# Designing a nanobody against a bacterial ferredoxin

Our target was a bacterial ferredoxin, with this sequence: MTRDIAGLTVEIDRTLCIGSGSCVGLAGEIFEIDEQNLVRFQEDPPDIDPERLKEACAVCPVDALRVYDDDEQVVP

Our starting binder was this nanobody, numbered sequentially and not by an antibody scheme: QVQLQESGGGLVQAGGSLRLSCAASGTTVSDDLNGWYRQAPGKERELVAGILSDRIIRYADSVKGRFTISRDNAKNTVYLQMNSLKPEDTAVYYCAVVRLINPSTYRYEAYWGQGTQVTVSS

Backbone model:
Amino acid sequence: MTRDIAGLTVEIDRTLCIGSGSCVGLAGEIFEIDEQNLVRFQEDPPDIDPERLKEACAVCPVDALRVYDDDEQVVP
Amino acid sequence: QVQLQESGGGLVQAGGSLRLSCAASGTTVSDDLNGWYRQAPGKERELVAGILSDRIIRYADSVKGRFTISRDNAKNTVYLQMNSLKPEDTAVYYCAVVRLINPSTYRYEAYWGQGTQVTVSS
Repeated sequence: MTRDIAGLTVEIDRTLCIGSGSCVGLAGEIFEIDEQNLVRFQEDPPDIDPERLKEACAVCPVDALRVYDDDEQVVP
Repeated sequence: QVQLQESGGGLVQAGGSLRLSCAASGTTVSDDLNGWYRQAPGKERELVAGILSDRIIRYADSVKGRFTISRDNAKNTVYLQMNSLKPEDTAVYYCAVVRLINPSTYRYEAYWGQGTQVTVSS
């Protein structure tokens, strides 16, 4: 699943997610854990600081989150 | 030092069973998130079974009812019991231990085994 946020494209690979919640802890207005214990986007995620968004995605211990800037992958 | 050793893979006929083991040292598996991942040729790695926060157990839809994740705390070992195996289960299976390093900063680290091959013949 993908969403454009703060000028970046964020991709969630739910097949990798182990439900650590690291991204929710750093960007809870963007991400949430659903009833399957998997990460998903909040319904209406605000445009936050793009550097904080990239940091929140980079802390995923299993690299389930990818971030693209103009089709260039910048996270991981 | 966290070290993981997978075992129990091999060649099996469709409908057969295998039990994978992941012996851990340098961490206590009951304190960690635990997962079995697999990667088939030409496909991306996927979580097959996990023991998550609050002891929630998750399975991929393709293995529900056939695979069971468990752990033996006395042996510090995580298992994957695989029953009713299908050729599409053929993959390298990886044990993952995801350890909470700092709860105040939401920091986890993942440790991976070397992988064990499972091949299911028709």

Every structure and every verdict on binding that follows came from computation, not measurement.

## 1. E109F

Consider first E109F, which was predicted to worsen binding. The binder's E109, in CDR3, had only grazed the target's P61. An aromatic ring can sit well against a proline, so phenylalanine was chemically plausible here. Yet the mutant could not be placed on the target with confidence, and so faint an original contact did not explain why. The starting design remained the running best.

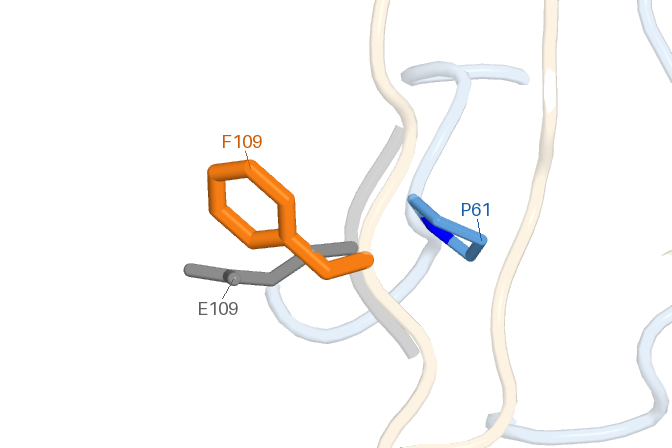
E109F is shown near the target's P61, with the old side chain in gray, the new one in orange and target residues in blue. Here and below, any dashes link polar atoms that lie close in one sampled model; a bond that most other predictions lack is treated as absent in the text.

## 2. Y106G

Mutant Y106G was classed as preserving predicted affinity. In CDR3, the binder's tyrosine had rested against the target's G25 while its backbone made a hydrogen bond to the target's S22. Glycine gave up the packing but kept the bond, which needed no side chain. The binder's I56 also lost touch with the target's N37. Apparently the ring at 106 contributed little at this stage, but removing it brought no gain, so the tyrosine stayed.

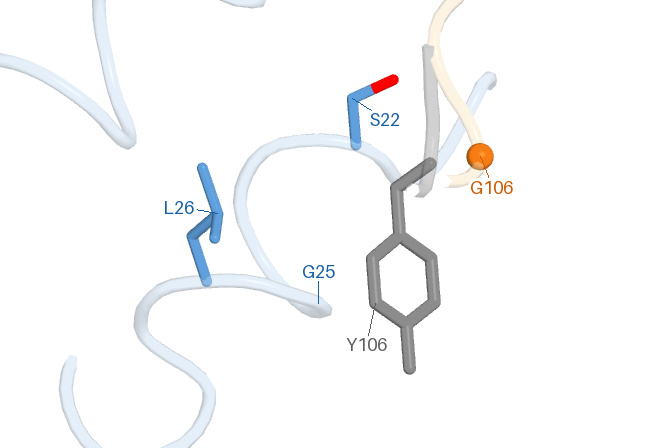
Y106G is shown with the target's S22, G25 and L26.

## 3. S53T, R58I and A110L

After S53T, R58I and A110L, the binder was expected to bind more loosely. In CDR2, its S53 had brushed the target's G19 and N37, and its R58 had lain against the target's L38. In CDR3, its A110 had sat on the target's P61.

Isoleucine and leucine might seem natural partners for such nonpolar surfaces, but branched side chains need room in particular directions. No reliable complex emerged, and we could not tell which change was responsible. None was kept.

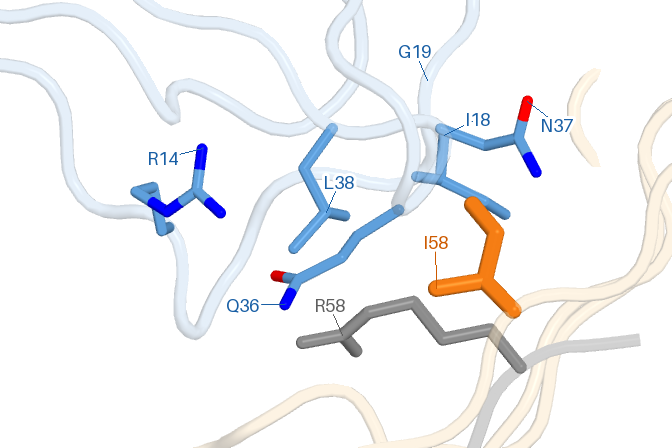
R58I is shown with nearby target residues, including Q36, N37 and L38.

## 4. L33K, I56M and R58A

Incorporating L33K, I56M and R58A reduced the predicted affinity. The binder's L33, in CDR1, had packed against the target's I18 and S20, while its I56 and R58 had met the target's N37 and L38, respectively.

Lysine brought a charge to a hydrophobic contact, methionine replaced a compact side chain with a flexible one, and alanine removed most of the arginine's reach. Any of these could have been why the binding mode became uncertain. The running best stood.

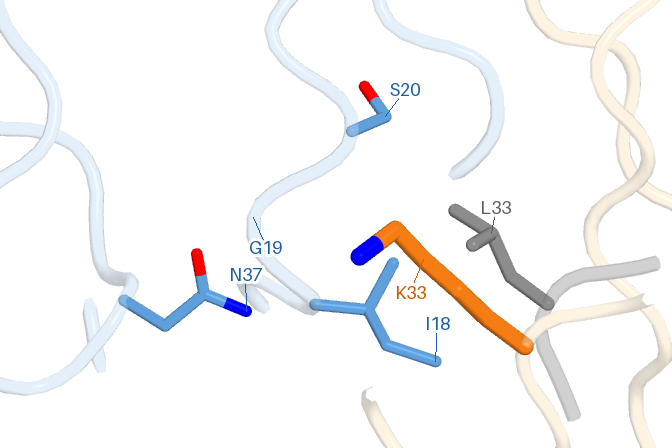
L33K is shown with the target's I18, G19, S20 and N37.

## 5. G35K

Next came G35K, and its computed consequence was weaker binding. The binder's G35, in CDR1, had been just within reach of the target's I18. A glycine with little contact can mark either a pocket to fill or a spot with no room to spare. With lysine there, the model found no convincing arrangement, perhaps because a long, charged side chain fitted poorly beside the isoleucine. The glycine was retained.

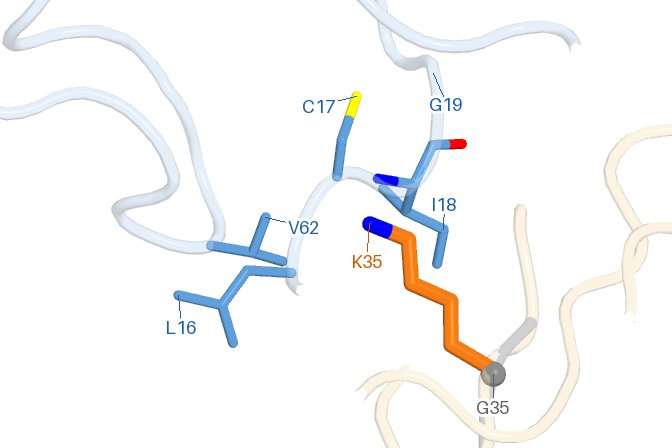
G35K, laid onto the earlier design's pose, is shown with target residues including L16, I18 and V62.

## 6. S53T, R58Y and E109S

Now consider S53T, R58Y and E109S, which together worsened predicted binding. Of the binder residues replaced, only R58 had made a substantial contact, with the target's L38. The binder's S53 and E109 had merely skirted the target.

Tyrosine could in principle cover a leucine, but this mutant yielded no dependable pose in which to check. Position 58 had again changed in company, so we could not conclude that arginine was essential. The starting design carried on.

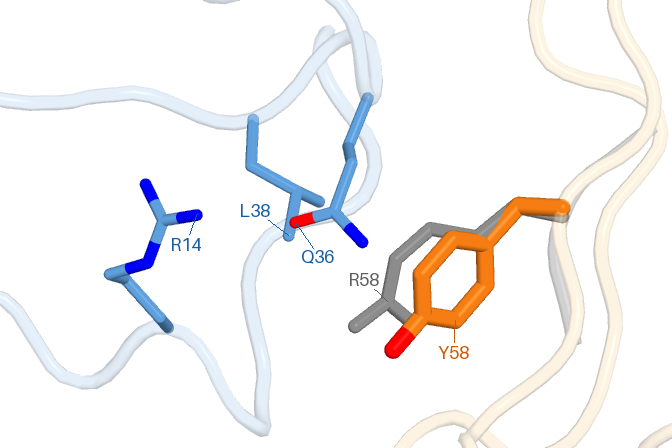
R58Y is shown with the target's R14, Q36 and L38.

## 7. G35D, R58K and Y108F

The mutant carrying G35D, R58K and Y108F was rated lower in predicted affinity. The binder's Y108, in CDR3, had packed against the target's S20 and P61 and made a hydrogen bond to the backbone of that serine. Phenylalanine kept the ring without the hydroxyl, and lysine kept the positive charge at 58.

Aspartate at 35 was the more drastic change, putting a charge near the target's I18, as lysine had. That made it a reasonable, though unproven, suspect for the unresolved pose. All three changes were dropped.

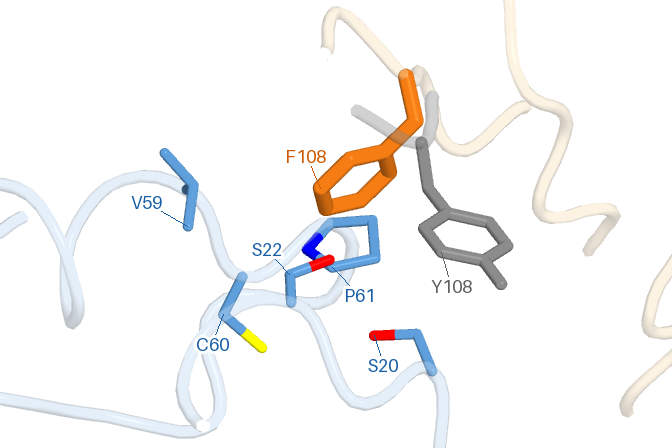
Y108F, laid onto the earlier design's pose, is shown with target residues including S20, S22 and P61.

## 8. S53H

After S53H alone, the binder was predicted to hold the target more loosely. Its serine had made only glancing contact with the target's G19 and N37. Histidine offered more reach and a ring capable of hydrogen bonding, but its complex could not be modelled reliably. The contacts gave no clear reason, and the running best was unchanged.

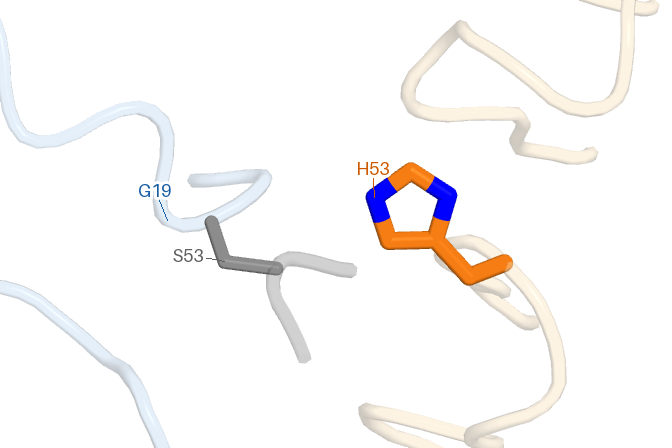
S53H, laid onto the earlier design's pose, is shown beside the target's G19.

## 9. L52F

Incorporating L52F boosted the predicted affinity. The binder's L52, in CDR2, had packed against the target's I18 and N37. Phenylalanine held on to both and extended to the target's G19 and L38.

Look at what that patch offered: hydrophobic side chains, and a glycine that leaves the backbone open to close approach. A broad, flat ring probably covered it more fully than leucine could. This mutant became the running best.

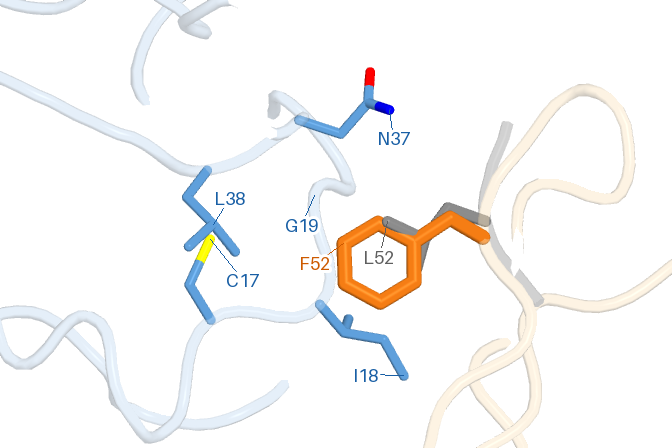
L52F is shown with the target's C17, I18, G19, N37 and L38.

## 10. L33I, F52I and Y106H

With L33I, F52I and Y106H, modelled binding fell sharply. Isoleucine at 52 removed the ring spanning the target's I18, G19, N37 and L38. Isoleucine at 33 shifted the branch point of a side chain lying on the target's I18 and S20, and histidine put a smaller, more polar ring by the target's G25.

No trustworthy complex remained. Losing F52 was a plausible cause, given the previous mutant, but the three effects could not be separated. The L52F design stayed in place.

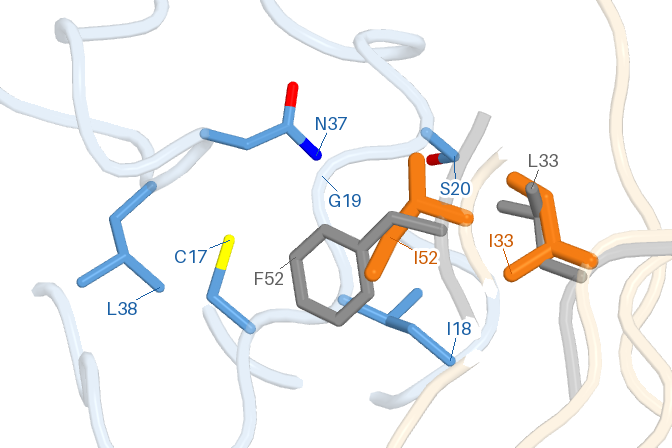
F52I and L33I are shown with target residues including I18, G19, S20, N37 and L38.

## 11. S53W

Consider S53W, which improved predicted binding. In the running best, the binder's S53 had no persistent contact with the target. Tryptophan reached across and hydrogen-bonded to the target's backbone at G19 and S20.

The surroundings shifted too. The binder's L47 now packed against the target's I18, its Y106 against the target's L26, and its Y108 against the target's S22, while Y106 lost its backbone bond to that serine.

Why tryptophan, when histidine had fared poorly? The larger indole may have carried its NH to a better position, although histidine had been tried before F52 arrived, so the comparison was imperfect. W53 joined the running best.

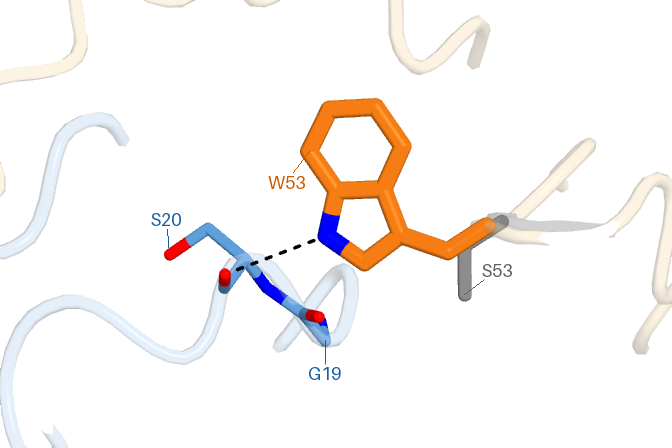
S53W is shown with the target's G19 and S20.

## 12. F52Y, R58Q and Y108Q

The mutant with F52Y, R58Q and Y108Q was rated far lower in computed affinity. Tyrosine added a hydroxyl to the binder's ring over the target's I18 and L38. Glutamine shortened and neutralized the binder's R58, which by now lay against the target's Q36 and hydrogen-bonded to its backbone. The other glutamine removed the ring resting on the target's S20, S22 and P61.

Several established contacts were thus altered at once, and the pose became too uncertain to assign blame. We continued with the design carrying F52 and W53.

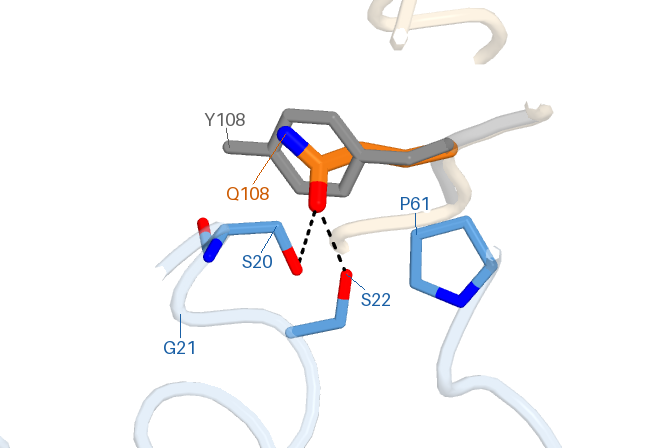
Y108Q is shown with the target's S20, G21, S22 and P61.

## 13. Y106R

After Y106R, the binder was expected to bind much more loosely. Its tyrosine had been lying on the target's helical G25 and L26, and with arginine no credible pose was found.

Recall that glycine had been tolerated here. A charge against this nonpolar surface may have cost more than an empty space, or the ring may have grown more important once it reached the target's L26. Either way, Y106 was kept.

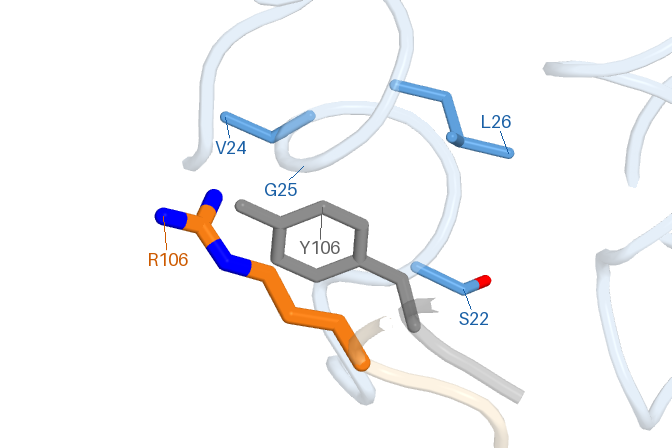
Y106R, laid onto the earlier design's pose, is shown with the target's S22, V24, G25 and L26.

## 14. Y108F

Incorporating Y108F on its own raised the predicted affinity. The binder's ring packed against the target's S20, S22 and P61 both before and after, so the contacts alone did not explain the gain.

Notice, though, that the tyrosine's original hydrogen bond to the target's S20 had already disappeared. Removing a hydroxyl with no partner on the target may have made the ring cheaper to bury. The same change had appeared in mutant 7, with other changes and on an earlier background, so a group's result need not hold for each member. F108 was carried forward.

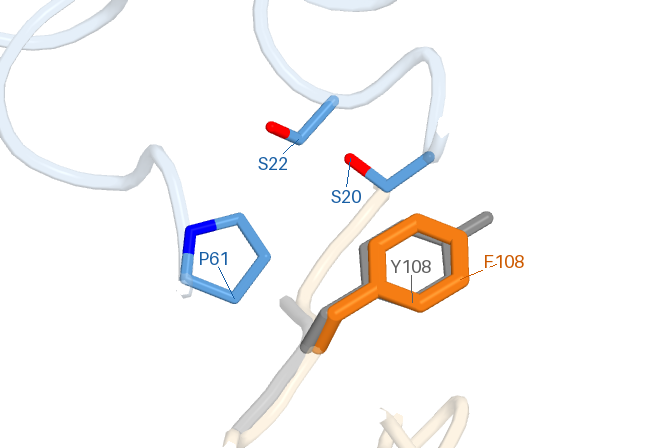
Y108F is shown with the target's S20, S22 and P61.

## 15. V29F, R55G and A110S

Then came V29F, R55G and A110S, and computed binding improved. Neither the binder's position 29, in CDR1, nor its position 55, in CDR2, made lasting contact with the target before or after. Serine at 110 kept alanine's packing against the target's P61 and added a hydrogen bond to that proline's backbone. The binder's W53 also settled against the target's S20.

A small hydrogen-bond donor beside a backbone carbonyl was an appealing explanation, but the other changes might have acted through loop shape or charge. All three entered the running best together.

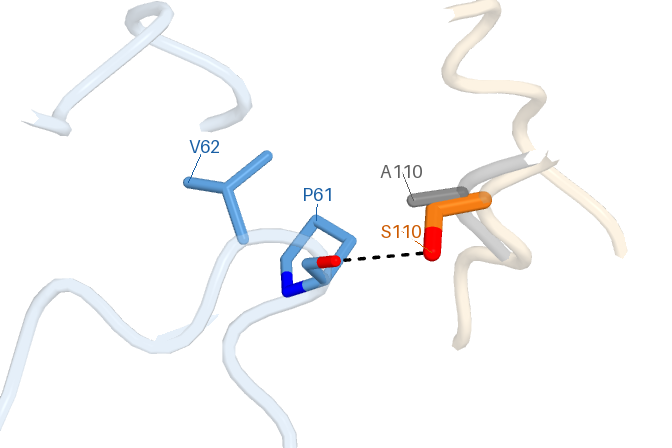
A110S is shown with the target's P61 and V62.

## 16. F108L

Consider F108L, which greatly worsened predicted binding. The binder's phenylalanine had lain across the target's S20, S22 and P61. Leucine was still hydrophobic, but smaller and not flat, and the mutant had no well-defined placement on the target. Since tyrosine and phenylalanine had both supported a pose, this site probably needed an aromatic face. F108 stayed.

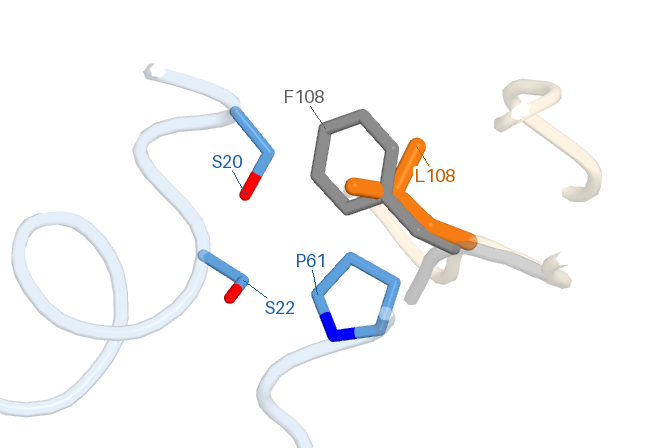
F108L, laid onto the earlier design's pose, is shown with the target's S20, S22 and P61.

## What this target wanted from a binder

The best design overall was mutant 15, carrying V29F, L52F, S53W, R55G, Y108F and A110S. Its interface was modelled with confidence, and its predicted binding was far better than that of the start.

Here is its sequence: QVQLQESGGGLVQAGGSLRLSCAASGTTFSDDLNGWYRQAPGKERELVAGIFWDGIIRYADSVKGRFTISRDNAKNTVYLQMNSLKPEDTAVYYCAVVRLINPSTYRFESYWGQGTQVTVSS

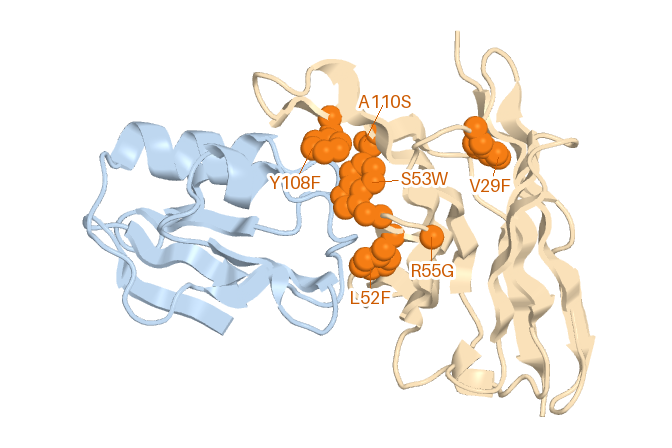
The final complex is shown with the target in pale blue, the binder in pale orange and the side chains that differ from the start as orange spheres.

Above all, the predictions favored aromatic side chains around the target's loop from I18 to S20 and its P61. On the binder, that meant phenylalanine at 52 to span the target's I18 and L38, tryptophan at 53 to bond to the loop's backbone, and phenylalanine at 108 to lie on the proline. A small serine at 110 also fitted, though it was never tested alone.

Around these, the binder kept L33 on the target's I18, I56 and R58 on the target's N37 and Q36, V98 on the target's P61, and Y106 on the target's G25 and L26. The framework took part as well. Its Y37, R45, L47 and W112 engaged the target's T15, L16, I18 and V62, and its E44 formed a salt bridge with the target's R66, despite lying near the like-charged D13. These framework residues were never varied, so their importance remained untested.

As for what to avoid, the predictions disfavored lysine at the binder's 35, arginine at 106, histidine at 53, phenylalanine at 109 and leucine at 108. On the whole, they favored flat rings on the nonpolar patches, hydrogen bonds to exposed backbone, and keeping new charges away from the hydrophobic contacts.